The target is a pentapeptide repeats family protein from Streptomycetaceae, possibly a single domain of it.

Target sequence: MDRQQGHPRRLPRLQADGRHAEDVTLDDVLFENCKLDYSTFTRVRTVGPLIFSQCFLRETTFDAADLSTAAFEGCDLRLAEFGGGTYRHLDLRGNDLSQLRGLASLKQVIIDHGQTPQLAEALAAELDVTYGEDLDDK

Starting minibinder sequence: PPETLSVEVNPDRTLTIELDGQRIVARMTKEELEALLDAKEELGPDNAREVFEAIADSFEFADDLAAFFLIAADNVREERQ

Here is the predicted structure of the unmutated complex.
């Protein structure tokens, strides 16, 4: 067991600026309509069911997380970043993925076929591509 | 409205914890539930941050959950500014 029990509150779990949490383990949790924008979650992992439903995660980073088999549904994921970690079978259906970051980390995630253009748009932004239209200055 | 924290025990023994329209459904032990309800009664439902802080030192799951809940509460506070 790598979790501590019955211990005093630790500053690394909730930083003084209020936007950073680390070393969190979740089991059988549903977050609904939670405003988690502009935050950094480092080494968050689930050992059971985890669902974010209708949550706001704009510009939020999950770093070194293990969200395997978790789900985001109906969430605001604009500029959300998955920066390293494990996301096997993370369910991303029912979200707009066109502004996601950290696409290299999203191996084996679950999407609908119709979300593929959204991932292409996100990837184009991540790769900083040049669109041909931007070259027609005349 | 001032009602900001509610706790409801669901039939499958999970808890619904709600603050300002933000909901967390989680499974807590009997001891954690009793501590949360005692803190809520002692501190009042308008003091959700203080309620979670009061139990977080004693219960690691409550501390883990509080990390998300307090970030959400701070974001609501900043949006009101």
């Amino acid at each position: 067991m790598d979790r501590q029990q019955g211990h005093p509150r630790r500053l690394p779990r909730l930083q003084a600026d209020g936007r950073h949490a680390e070393d969190v383990t979740l089991d059988d949790v549903l977050f609904e309509n939670c405003k988690l924008d502009y935050s950094t979650f480092t080494r968050v992992r689930t050992v059971g069911p985890l669902i974010f439903s209708q949550c706001f995660l704009r510009e939020t980073t999950f770093d070194a997380a293990d969200l395997s088999t978790a789900a985001f549904e109906g969430c605001d994921l604009r500029l959300a970043e998955f920066g390293g970690g494990t996301y096997r079978h993370l369910d991303l259906r029912g979200n707009d993925l066109s502004q996601l970051r950290g696409l290299a980390s999203l191996k084996q995630v679950i999407i609908d076929h119709g979300q593929t253009p959204q991932l292409a748009e996100a990837l184009a932004a991540e790769l900083d591509v040049t669109y041909g239209e931007d070259l027609d200055d005349k | 409205p001032p009602e900001t924290l509610s706790v409801e025990v669901n039939p499958d023994r999970t808890l619904t914890i709600e603050l300002d329209g933000q909901r967390i459904v989680a499974r807590m032990t009997k001891e954690e539930l009793e501590a949360l309800l005692d803190a809520k009664e002692e501190l009042g439902p308008d003091n959700a941050r203080e309620v979670f802080e009061a139990i977080a030192d004693s219960f690691e799951f409550a501390d883990d959950l509080a990390a998300f809940f307090l970030i959400a509460a701070d974001n609501v506070r900043e949006e009101r500014q």

All structures and effects on binding described here are computational predictions, not measurements.

Binding is examined for the variant combining R27->K, A56->G, A67->F and F68->M, and the prediction is a loss relative to the template (the best design so far, here the starting one). In binder helix 3, F68 lies among hydrophobic target residues, including V24, L26, F31, L36 and F41, whereas M68 keeps only F31 and F41. F67 adds packing against target P12, A21 and V24, K27 trades a salt bridge to target D28 for packing and a backbone hydrogen bond, and G56 makes no stable contact. The binder also moves. Poorer filling at position 68 is a plausible cause, though it is not isolated.

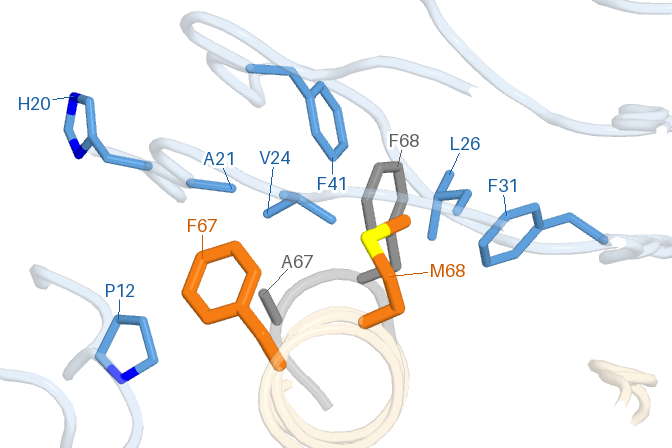
F68->M and A67->F near target A21, V24, F31 and F41, with old side chains gray, new ones orange and target residues blue. In every panel, a dashed line is a polar contact in that particular model; only those that persist from model to model count as bonds in the text.

For Q22->N, predicted affinity improves over the template. This residue of binder strand 3 gives up packing against target N33 and K35 but keeps C34 and its hydrogen bond to the K35 backbone. Binder R27 gains a backbone hydrogen bond with target D28, so the shorter amide may let the strands pair more fully. N22 is carried forward.

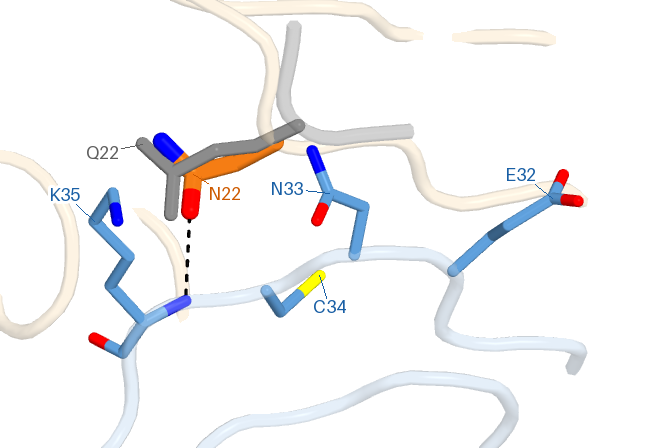
Q22->N beside target N33, C34 and K35.

Judged against the template, the V25->I variant's modelled hold on the target is firmer. Both side chains rest against target L30 while the backbone pairs with it. Isoleucine keeps the β-branching that suits a strand and may cover the leucine better. Farther away, binder E53 and A66 gain contact with target L14. I25 joins the template.

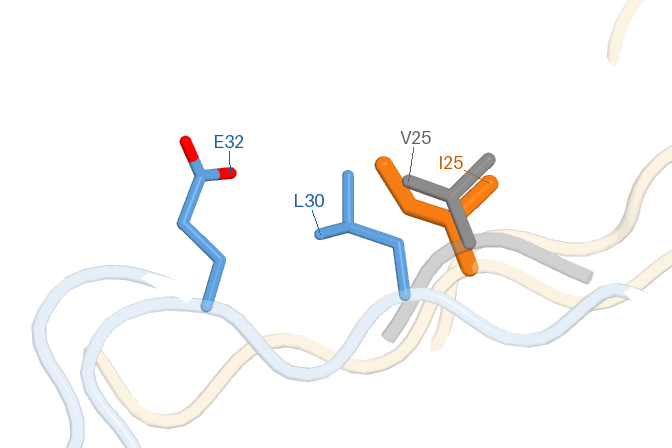
V25->I beside target L30 and E32.

If L70->G is tested, it is expected to come out far behind the template. L70, in helix 3, leans against target L14, whereas glycine only grazes target R19. The binder repositions, and its E53 and D63 lose contacts with target L14 and R13. In this template, the leucine may help keep the binder seated against that target helix.

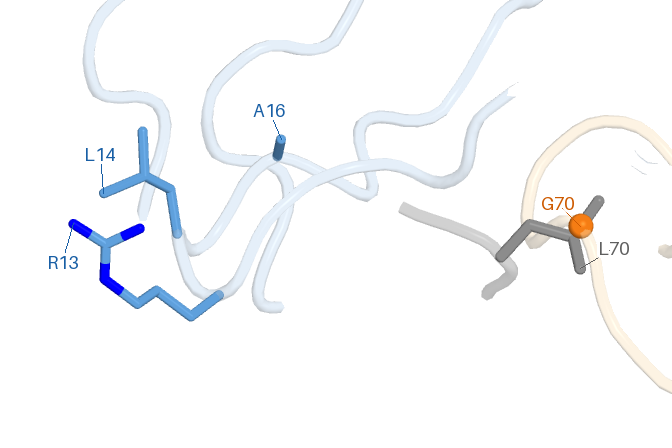
L70->G near target R13, L14 and A16.

For the A72->L variant, the computed result is a large loss in binding relative to the template. Alanine in helix 3 scarcely reaches target K35, while leucine engages C34 and L36. However, the pose changes and binder R27 loses its backbone hydrogen bond to target D28. The extra bulk may be hard to accommodate among the present neighbouring side chains.

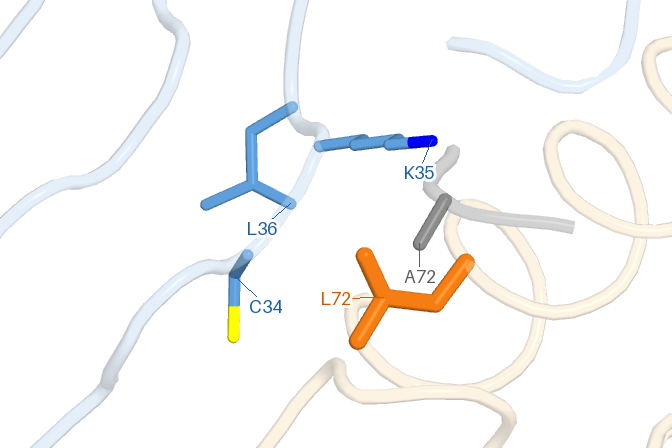
A72->L beside target C34, K35 and L36.

With N75->A, predicted affinity declines sharply from the template. N75, in helix 3, hydrogen bonds to target R19 and to the backbone of K35 and D37. Alanine retains only packing against K35. Removing these bonds with nothing to compensate probably accounts for the decline.

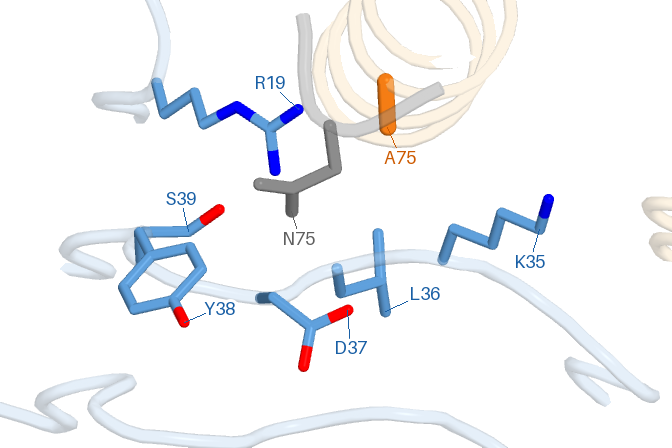
N75->A near target R19, K35 and D37.

Compared with the template, the D74->Q variant's predicted hold is much looser. Either residue at this helix 3 position makes only marginal contact with target R19. A negative charge near the arginine is removed and binder E53 and A66 leave target L14, but the local contacts offer no clear explanation.

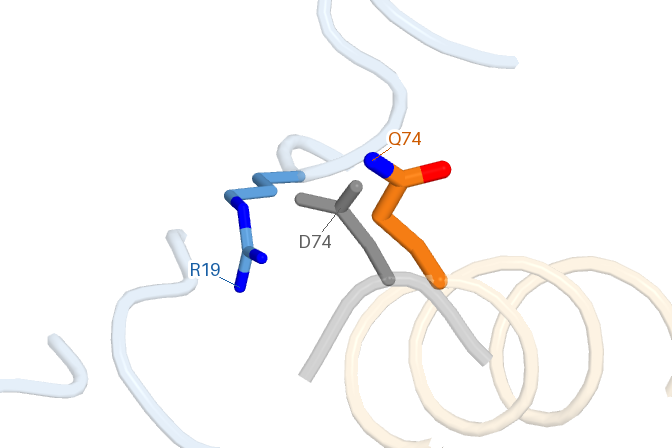
D74->Q near target R19.

A variant with G21->A, A26->R, E53->D and F68->M is expected to fall far behind the template. A21, in a binder loop, preserves the backbone hydrogen bond to target N33, and R26 in strand 3 gains target V29. However, D53 in helix 2 no longer reaches target L14, and M68 loses target V24, L26 and L36. In the altered pose, binder D63 also releases target R13. Methionine again covers less hydrophobic surface than phenylalanine, although the blame cannot be apportioned.

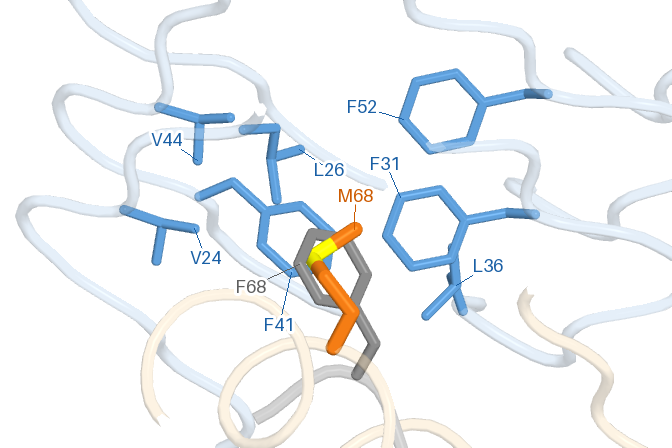
F68->M among target V24, L26, F31, L36 and F41.

Binding is examined for the reversion N22->Q, and the prediction is a large loss relative to the template. Glutamine recovers packing against target N33 and K35, while binder E53 loses target L14 and binder D63 loses its bond to the target R13 backbone. Asparagine is thus favored in both backgrounds, suggesting that fit matters more here than extra contact.

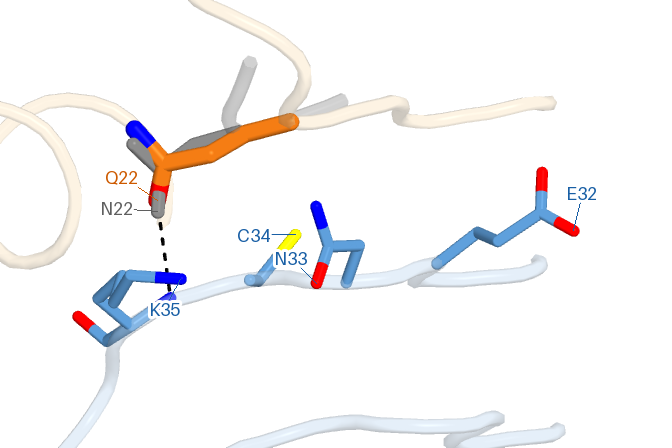
N22->Q beside target N33, C34 and K35.

For I25->Y, L65->R, A67->M and D74->Q together, computed affinity drops far below that of the template. No reliable binding mode emerges, so the new contacts are unknown. In the template, I25 meets target L30, and L65 and A67 in helix 3 meet target V29 and R13. A charge facing valine or a bulky ring on the paired strand could each be disruptive.

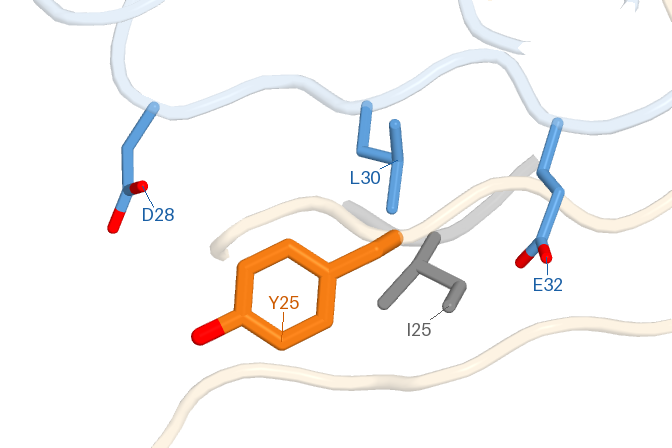
I25->Y near target D28, L30 and E32.

Against the template, the variant carrying I25->E, E60->M, D63->N and L65->V has a much looser modelled hold. E25 maintains strand pairing but brings a like charge near target E32. In helix 3, M60 and N63 forfeit salt bridges to target R10, and N63 also leaves R13, bonding instead to the target D27 backbone. V65 still touches target V29. Poorer charge complementarity is a reasonable reading of the combined effect.

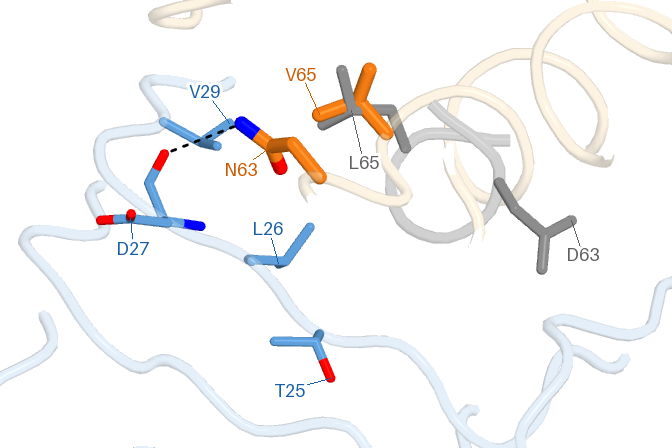
D63->N and L65->V near target D27 and V29, with the old binder superposed on the new pose.

If I24->M, E60->D, F68->Q and I71->A are tested together, the prediction places them far behind the template. The complex cannot be modelled with confidence. In the template, binder I24, F68 and I71 together cover target F31, L36 and F41, and binder E60 pairs with target R10. A polar residue at 68 and a small one at 71 would probably leave the hydrophobic surface poorly covered.

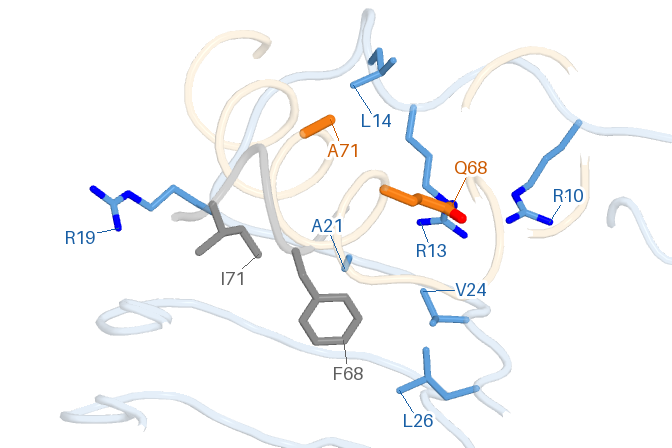
F68->Q and I71->A near target R19, A21, V24 and L26, with the variant superposed on the earlier design's pose.

For the I24->W variant, the computed result is a severe loss of binding relative to the template. I24 projects from strand 3 onto target F31, and with tryptophan no dependable pose is found. The indole may be too large to fit while the strands remain paired.

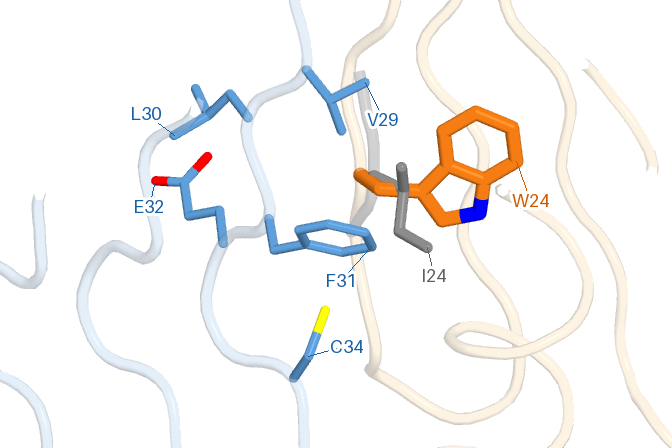
I24->W near target V29, F31 and C34.

With R80->L, predicted affinity declines steeply from the template. Neither residue, at the end of helix 3, touches the target consistently. Binder E53 and D63 lose contacts with target L14 and R13, but nothing at the substituted site explains the result.

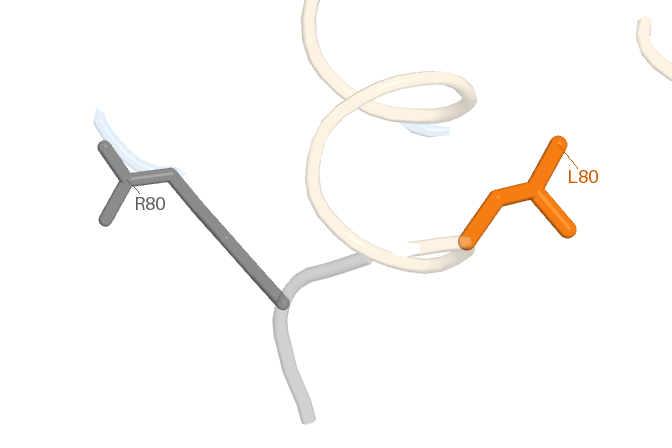
R80->L, with the old binder superposed on the new pose and no target residue close enough to draw.

Judged against the template, the variant with N22->M, R23->N, A26->E and D74->W is predicted to hold far more loosely. It yields no trustworthy pose. Methionine cannot form the side-chain hydrogen bond of N22, asparagine cannot reproduce the salt bridge from binder R23 to target E32, and E26 would put an acid near target D28. W74 adds bulk near target R19. Any of these might contribute.

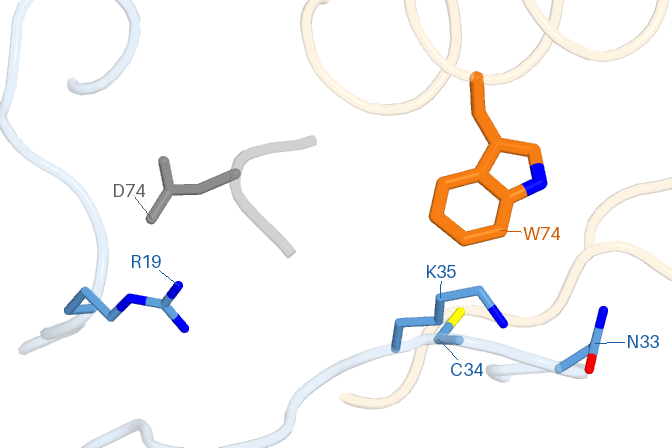
D74->W near target R19 and K35, with the variant superposed on the earlier design's pose.

The combination of F69->V, A72->L, D74->Q and N75->A, all in helix 3, is expected to come out ahead of the template. L72 lies against target C34, K35 and L36, and Q74 now packs against target R19. A75 gives up the asparagine's hydrogen bonds, and position 69 remains without stable target contact. The binder settles differently, with its A67 and F68 reaching target A21 and its I71 reaching target H20, while hydrogen-bond and salt-bridge contacts with target R13 are lost.

Three of these substitutions are strongly unfavorable alone, so their effects depend on context. The smaller residues at 69 and 75 may make room for L72, but no variant tests this directly. All four are carried forward.

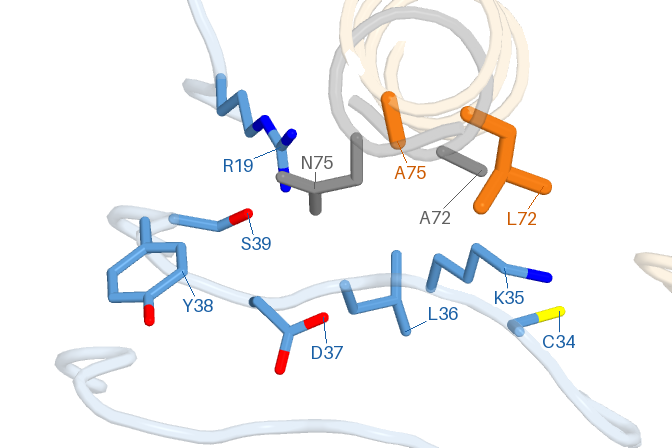
N75->A and A72->L near target R19, C34, K35 and L36.

Binding is examined for E32->A in binder helix 1, and the prediction is a large loss relative to the new template. Neither residue has a lasting target contact. Binder A67 loses target A21 and binder F68 loses target V44, but the contacts do not show why a distant substitution has this effect.

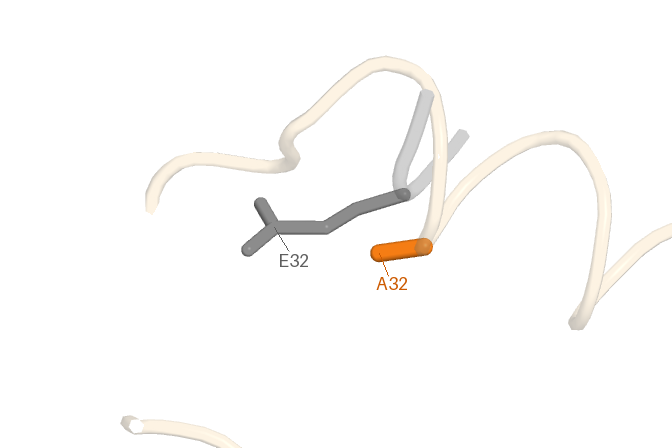
Binder E32->A, with no target residue close enough to draw.

For L70->G in this background, predicted affinity is about level with the template. Glycine again gives up packing against target L14, but now binder R49 takes up that contact and binder E53 engages target R13. This compensation may explain why a previously costly substitution is tolerated. The template keeps L70.

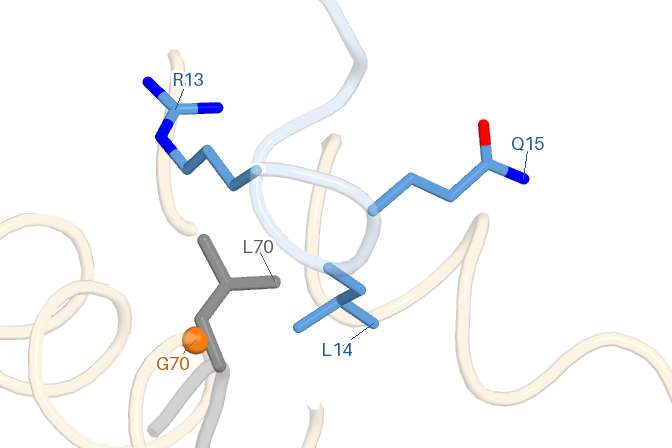
L70->G near target R13, L14 and Q15.

The best design carries Q22->N, V25->I, F69->V, A72->L, D74->Q and N75->A. It has a confidently modelled interface and is predicted to bind far better than the starting design.

Final sequence: PPETLSVEVNPDRTLTIELDGNRIIARMTKEELEALLDAKEELGPDNAREVFEAIADSFEFADDLAAFVLILAQAVREERQ

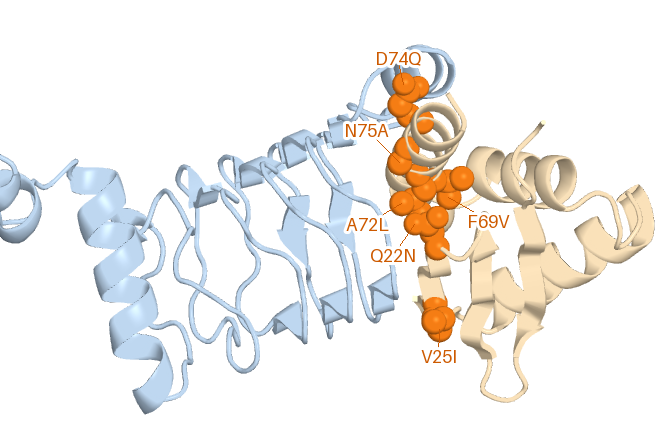
The final complex, with the target pale blue, the binder pale orange and side chains that differ from the start as orange spheres.

The predictions favor a binder whose residues 21 to 27 pair, backbone to backbone, with target D28 to N33. Along this stretch they favor a short amide at 22, isoleucine at 24 against target F31, and isoleucine at 25 against target L30. Arginines at 23 and 27 complement target E32 and D28, although neither is tested alone.

From helix 3, the modelled interface relies on hydrophobic cover of target V24, L26, F31 and F41, supplied by F68 and I71, with L65 on target V29. Binder E78 and E79 meet target R19 and K35 with opposite charges. Around the target K35 loop, the predictions favor L72, Q74 and A75 as a set with V69, but disfavor each of the three alone. They also argue against tryptophan at 24, glutamine at 22, and combinations that shrink the hydrophobic side chains at 68 and 71 or put acids near target D28 and E32. Binder E32 and R80 are best retained, although they make no steady contact with the target.